The target was acetyl esterase, with this sequence: MTFIHPALQPLLDASKQQPDLSSTPIETARAGSAQRARNRPPGPAIDKVTDLTVKGDDGHEIPIRIYRPANPIGVVIALHGGAWMLGSIDTFDSVARHLANDSGLAVVSVEYRLAPEHPFPAALDDAWAVTCWAAEHGASHGLPSQRLMIMGESAGANLAAVVALKARDAGAPTLRLQALVYPPVDARLQGESMDRFGEGYLLTKNDMAHALKNYGLGTRVKAEDWRLSPLLAPSHGGVAPALLVSAECDPLCSDASAYAKALIEANVPAVHVVYTSVTHLFFGMRGAIDASEQAQKQVASALRDAALK

The starting minibinder had this sequence: MTLLQQALEYFSFFAINFKEEDFDMSTKTEYEDENGDVHLSIYSKDGKVRLEAIRYKDGEIFLERIRNGEL

Computed backbone of the complex, before any changes:
Amino acid sequence: MTFIHPALQPLLDASKQQPDLSSTPIETARAGSAQRARNRPPGPAIDKVTDLTVKGDDGHEIPIRIYRPANPIGVVIALHGGAWMLGSIDTFDSVARHLANDSGLAVVSVEYRLAPEHPFPAALDDAWAVTCWAAEHGASHGLPSQRLMIMGESAGANLAAVVALKARDAGAPTLRLQALVYPPVDARLQGESMDRFGEGYLLTKNDMAHALKNYGLGTRVKAEDWRLSPLLAPSHGGVAPALLVSAECDPLCSDASAYAKALIEANVPAVHVVYTSVTHLFFGMRGAIDASEQAQKQVASALRDAALK
Amino acid sequence: MTLLQQALEYFSFFAINFKEEDFDMSTKTEYEDENGDVHLSIYSKDGKVRLEAIRYKDGEIFLERIRNGEL
Repeated sequence: MTFIHPALQPLLDASKQQPDLSSTPIETARAGSAQRARNRPPGPAIDKVTDLTVKGDDGHEIPIRIYRPANPIGVVIALHGGAWMLGSIDTFDSVARHLANDSGLAVVSVEYRLAPEHPFPAALDDAWAVTCWAAEHGASHGLPSQRLMIMGESAGANLAAVVALKARDAGAPTLRLQALVYPPVDARLQGESMDRFGEGYLLTKNDMAHALKNYGLGTRVKAEDWRLSPLLAPSHGGVAPALLVSAECDPLCSDASAYAKALIEANVPAVHVVYTSVTHLFFGMRGAIDASEQAQKQVASALRDAALK
Repeated sequence: MTLLQQALEYFSFFAINFKEEDFDMSTKTEYEDENGDVHLSIYSKDGKVRLEAIRYKDGEIFLERIRNGEL
């Protein structure tokens, strides 16, 4: 029997009393996600927090929030989780504030378009546009954009990994590090952890299948397309070095292991850190689970070091 | 340089700053598998971290995972 942190047991018990994501109207799922985020302790005050928009390639407006400490030493693009269907700048606000405070970086949180209203590749296009905007125009907003990193949680980590591959292919912008928190990288939904932890540990295999279908798997994109499954890219060489962070009791843990291996085999520096006894979503549970603070500080430290190199 | 020392140097690239003295050498396992890859596993003295590293037969080192112990 796998040991689970006592603070998670009530969440596991409560999740058994609620319908799966596939059986939940999208508006209900989004309201629940927003409510859980409002119940979290607020993150620290940051010297300057600014809301603005970035134009996408077709001219649509992409909201962003910039968390700027007093003397930012670099910039990180932050991509929230939520199965490409849920989440927002607001649901990620506490994490973004802690990241800015712990790292000394300016954090650019992205309100990327969500499925199913905006299926693949809308979220990816938005993440890409903001990343390019930061490199090209961030200096006019007081950002030290020559020192640019990217991070994401869950679906946001999938987007971060694909943006890093796009940047490699385009030759710009240069990303000094990608920090990937329990990234889905293989839409085929395979591997030891998917089999072992696919039910009963908050995120389920069925939730992932539902999320992928709503994102566009089977209608807009095939499982083998690297823009959905970055593990399956024809080459990983030359992509940004990667810190991968996983929960042990998470169906996505073996995805991260496989991605780290693919990067290392391509001579890209990569480290995979697995936090024991915790589940998917633990990263945002600072104050309730010591591992959450440890993981947030670990990510912040790696991003800070990348900026200072 | 031992595989543990190589792993710790590689981890420092990611601001993961363990010292060799943080690890309980009595828990160290290190072996070469059928493919020529060398595997390391070792626990920290406080038991909260298990370091795992693999050096592939081609000479490139890489790190699979570090696990923080619970609480």

Every structure and binding outcome here was computed, and none was measured.

We began with two edits to the binder, F14→T and E70→F, and predicted binding was weaker. F14, in the first helix, had nestled among the target's L177, P241, A242, L243, P269, A270 and V271, while E70, in the loop near the binder's end, had hydrogen-bonded to target S277. The variant could not be placed reliably on the target. Threonine was probably too small and polar for that hydrophobic pocket, though either edit could have contributed. The start remained the working design.

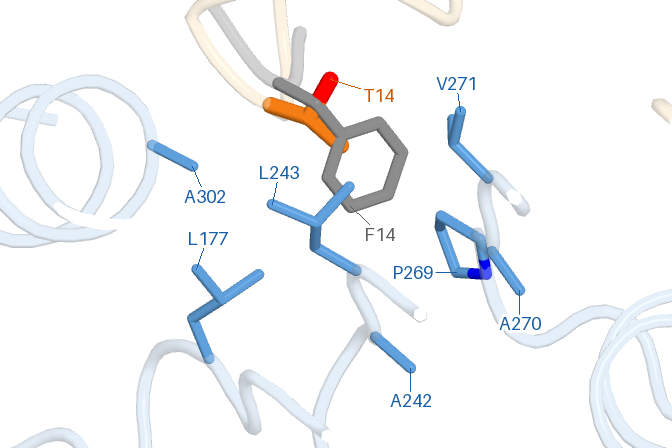
F14→T is shown with the old side chain in gray, the new one in orange, and target residues including L177, L243 and V271 in blue. Only one of the repeated predictions is pictured each time, with dashes for its possible hydrogen bonds; the description keeps to bonds found in a majority of the models.

The next step, A15→K, gave a poorer predicted binder and was dropped. This loop alanine had rested against target S301, and with lysine the binding position became uncertain. A long, charged side chain may have been hard to fit where a methyl group had sat.

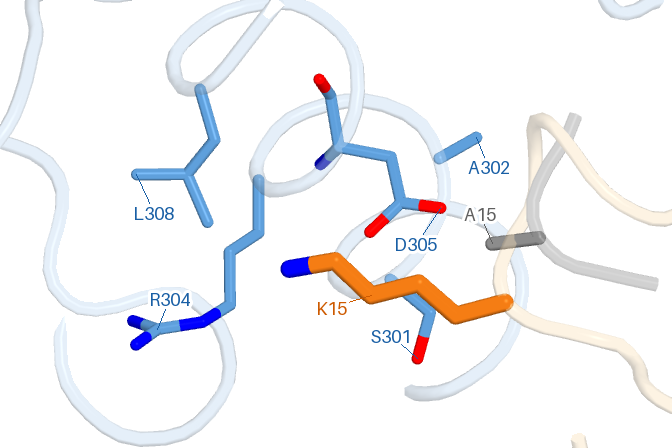
A15→K is laid onto the earlier design's pose, near target S301, R304 and D305.

With F14→D, computed binding went down sharply. The ring's contacts with target L177, L243, V271 and their neighbors gave way to no dependable arrangement. Burying a charge among hydrophobic side chains is costly, which likely explained the size of the loss.

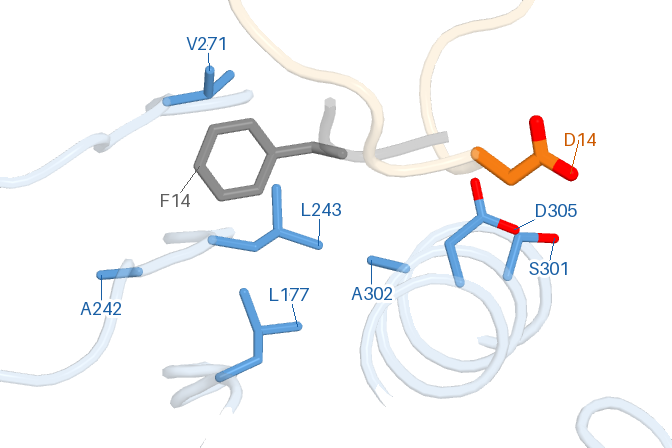
F14→D is laid onto the earlier design's pose, near target L177, L243, V271 and D305.

F14→Y brought a predicted loss as well. Tyrosine kept the ring that had filled the target's pocket and added only a hydroxyl, yet the variant had no trustworthy placement. The pocket may have offered that hydroxyl neither room nor a partner, and F14 stayed.

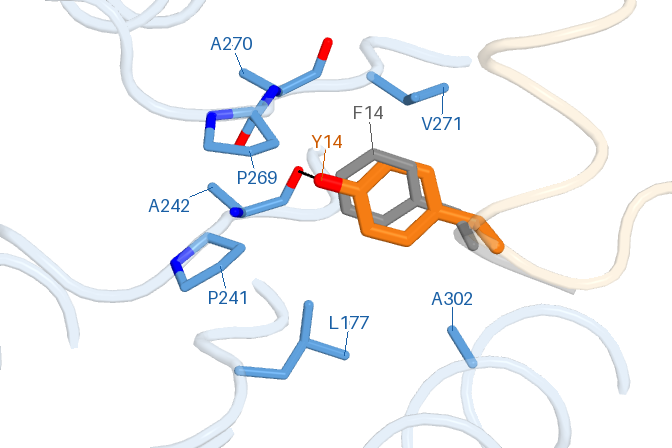
F14→Y is shown among target L177, P241, P269 and V271.

Then came R67→I, in the binder's fourth strand, and predicted binding was much stronger. The contacts did not explain it: both side chains lay against target T276, and elsewhere the binder's Y10 lost touch with target P269. This strand paired with a target strand through backbone hydrogen bonds, so perhaps isoleucine, whose beta-branched shape favors strands, steadied the pairing. I67 entered the working design.

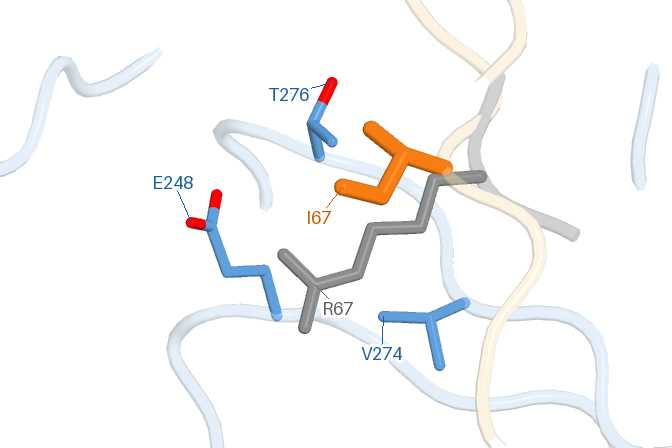
R67→I is shown beside target E248, V274 and T276.

Combining I16→H with E64→Y produced a large predicted loss, and neither edit was kept. The binder's I16, in a loop, had leaned on target Q298, while its E64, in the fourth strand, had only grazed target S257, H272 and V274. The modelled complex was too uncertain to show new contacts, and the effects of the two edits could not be separated.

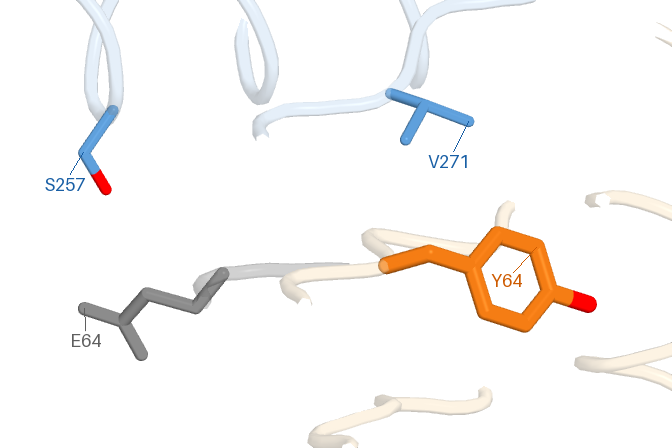
E64→Y is laid onto the earlier design's pose, near target S257 and V271.

F14→I made a much poorer predicted binder. In the working design, F14 filled its pocket and also hydrogen-bonded through its backbone to target Q298, whereas the variant had no convincing fit. Being hydrophobic was evidently not enough: a short, branched side chain probably could not cover the surface that the flat ring reached.

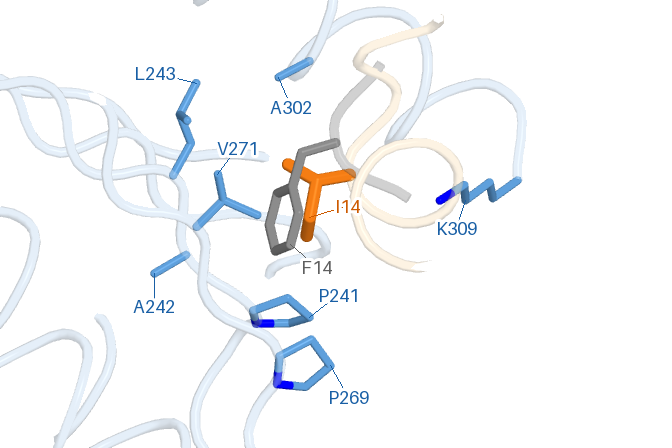
F14→I is shown among target P241, L243, P269 and V271.

The following step paired S12→L with I16→F, and computed binding went down steeply. S12, in the first helix, had brushed target D305, while leucine made no lasting contact. The binder's new F16 kept the contact with target Q298 and also reached L243 and V273. Wider contact therefore did not ensure a better result, and it was unclear which edit did the damage. Both were set aside.

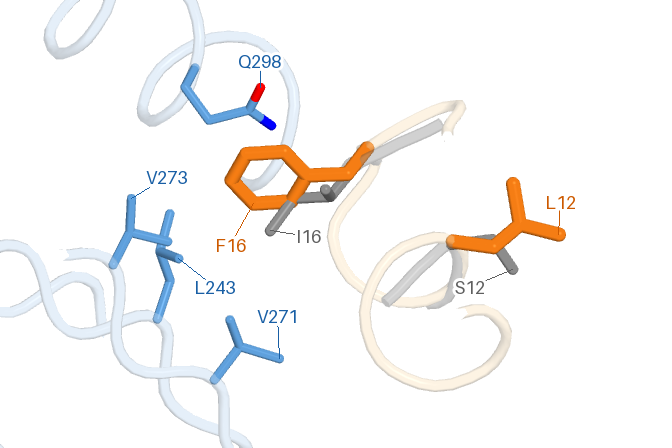
I16→F and S12→L are shown with target L243, V271, V273 and Q298.

E60→K, in the fourth strand, gave a predicted gain. Glutamate had only skimmed target I264 and N267, whereas lysine settled against I264 and E265. Replacing a negative charge with a positive one beside a target glutamate plausibly turned repulsion into attraction. Elsewhere, the binder's Y10 regained its contact with target P269, and the backbones of its I67 and G69 gained hydrogen bonds to target T276. K60 was carried forward with I67.

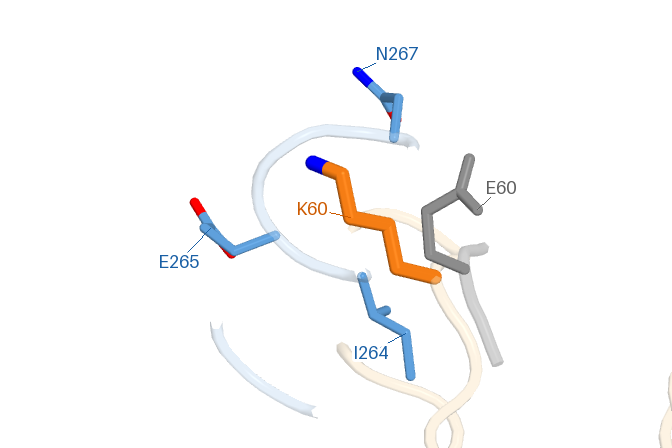
E60→K is shown beside target I264, E265 and N267.

With A15→H and I67→L together, the design was expected to be a much weaker binder. Histidine touched target S301 and D305, as alanine had. Leucine preserved the contacts that isoleucine by then made, lying against target V273 and Y275 with backbone bonds to V274 and T276. Only the backbone bond between the binder's G69 and target T276 disappeared, little to account for so large a drop. Crowding at position 15 or the loss of beta branching at 67 might have mattered, and neither edit was retained.

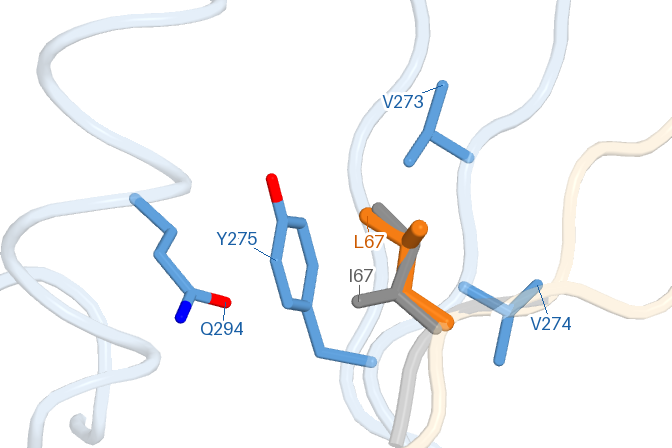
I67→L is shown with target V273, V274, Y275 and Q294.

After R65→V, computed binding went up. Valine kept this strand position's backbone bonds to target H272 and V274 and its packing against V273, while giving up arginine's hydrogen bond to Q298. The binder's K60 also gained a hydrogen bond to the backbone of target E265. A compact, strand-favoring side chain beside a target valine was apparently worth more than the lost polar contact. V65 joined the working design.

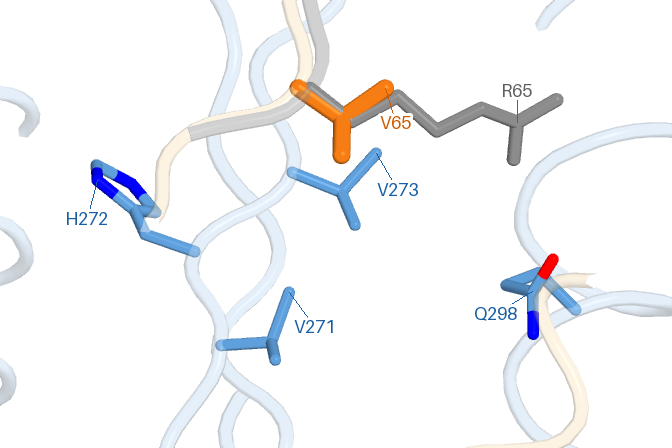
R65→V is shown with target V271, H272, V273 and Q298.

Predicted binding was weaker with F14→Q. Glutamine hydrogen-bonded to the backbone of target A242 and still touched V271, but it lost the ring's packing against the rest of the pocket, including L177, L243 and P269. The new bond seemingly could not repay that loss, so phenylalanine remained.

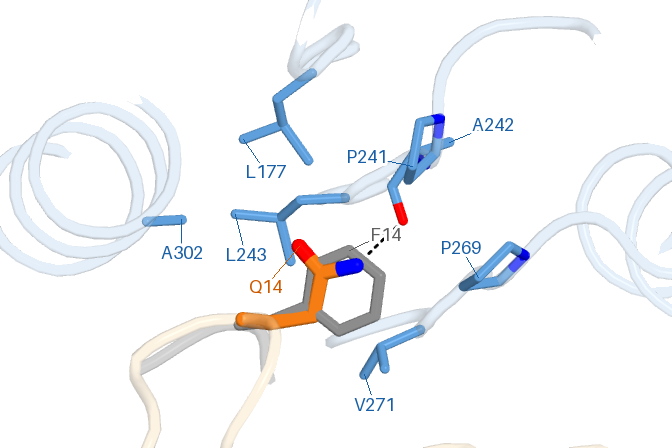
F14→Q is shown among target L177, A242, L243 and V271.

K60→I led to a predicted loss. Isoleucine still rested on target I264 and E265, but the hydrogen bond to the E265 backbone was gone, along with the positive charge. This suggested that lysine, which stayed, offered more than packing.

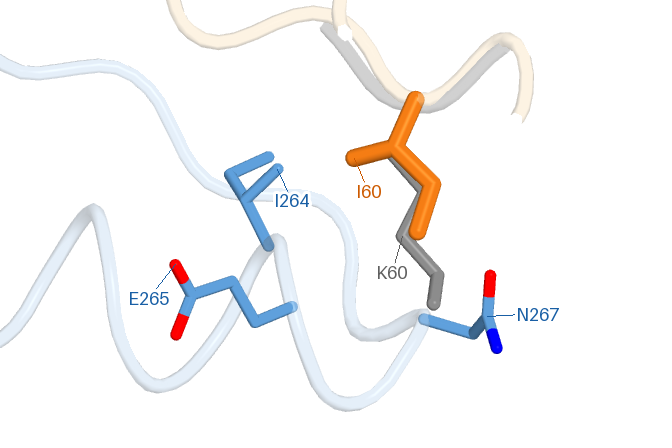
K60→I is shown beside target I264, E265 and N267.

Two strand edits, F62→I and V65→I, together made a poorer predicted binder. The binder's F62 had covered target A260 and K261, and isoleucine shifted to K261 and I264. At position 65, isoleucine reproduced valine's contacts. Meanwhile the binder's K60 lost its bond to target E265, and its L63 lost a backbone bond to target H272. The strand may have sat less snugly, though neither edit could be blamed alone, and both were dropped.

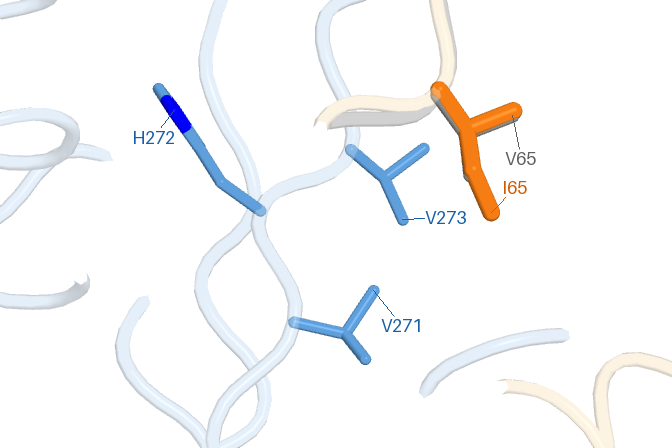
V65→I is shown with target V271, H272 and V273.

F13→E left predicted binding essentially unchanged. This helix phenylalanine had lain against target P241, P269 and K309, and glutamate kept only the backbone hydrogen bond to K309. The bond from the binder's K60 to target E265 also vanished. The ring's packing may have been worth little, or a negative charge near target K309 may have compensated. The working design kept F13.

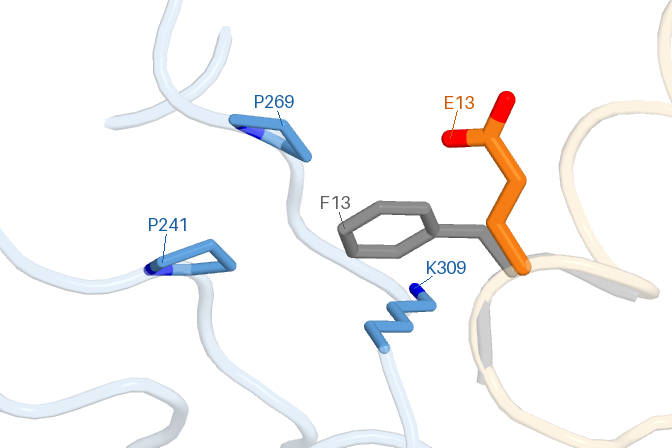
F13→E is shown with target P241, P269 and K309.

Computed binding went down with K60→F. The ring touched target I264 and E265 and extended to N267, but it could not make lysine's hydrogen bond to the E265 backbone. As with isoleucine, hydrophobic contact seemed a poor substitute for a charged amino group, and K60 was retained.

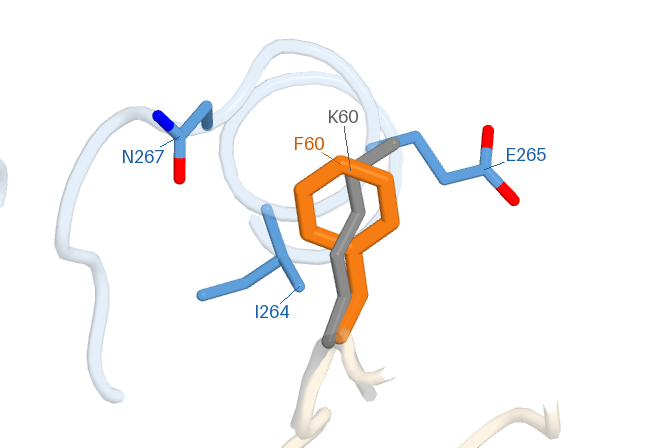
K60→F is shown beside target I264, E265 and N267.

Y10→L and E70→Y, made in one step, gave a better predicted binder. In the first helix, leucine packed against target V271, which tyrosine had by then only grazed. In the end loop, glutamate had touched target F3, whereas tyrosine spread across the target's F3, I4, H5, P6 and S277. Closer packing at either site could have produced the gain, and both edits were kept.

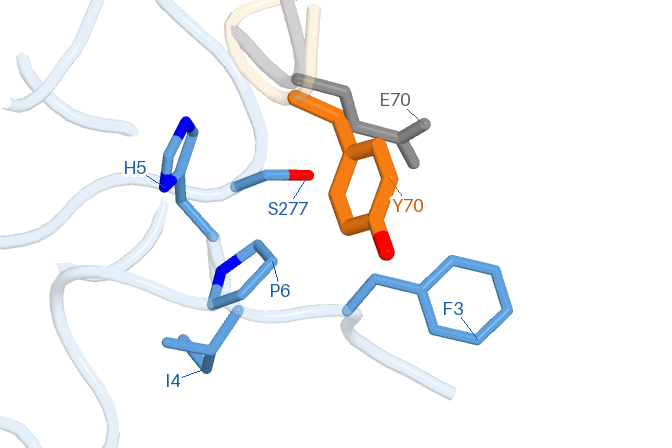
E70→Y is shown with target F3, I4, H5, P6 and S277.

That working design was the best of the series. It carried Y10→L, E60→K, R65→V, R67→I and E70→Y, its interface was modelled with confidence, and it was expected to be a much stronger binder than the start.

Its sequence was: MTLLQQALELFSFFAINFKEEDFDMSTKTEYEDENGDVHLSIYSKDGKVRLEAIRYKDGKIFLEVIINGYL

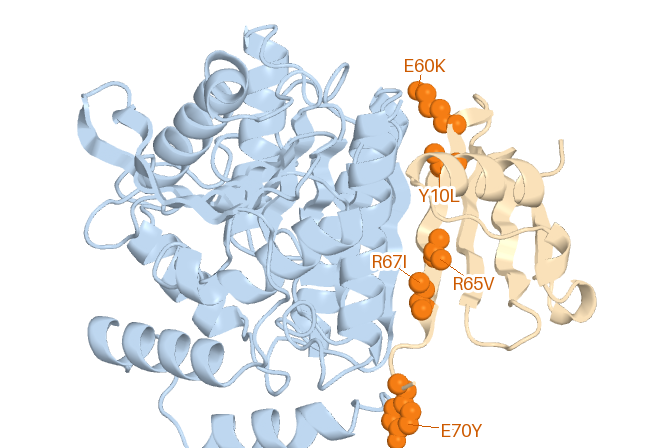
The whole final complex is shown with the target in pale blue, the binder in pale orange, and the side chains that differ from the start as orange spheres.

So what did this target want from a binder? The predictions favored, first, phenylalanine at binder position 14, in the hydrophobic pocket around target L177, L243, P269 and V271. Aspartate, isoleucine, glutamine and even tyrosine each fared worse there, while the neighboring binder F13 tolerated glutamate.

Second, they favored a binder strand paired with the target's backbone from H272 to T276, with beta-branched hydrophobic residues in place of arginine: valine at 65 and, especially, isoleucine at 67. At binder position 60, beside target E265, they preferred lysine to an acidic or hydrophobic side chain. Leucine at 10 and tyrosine at 70, the latter reaching the target's N-terminal loop, were favored as a pair.

The predictions also argued for keeping binder position 15 small, and for leaving S12, I16, F62 and E64 alone, although those four were changed only in paired edits. What they most clearly advised against was replacing the binder's F14, putting lysine at 15, or trading its K60 for hydrophobic bulk.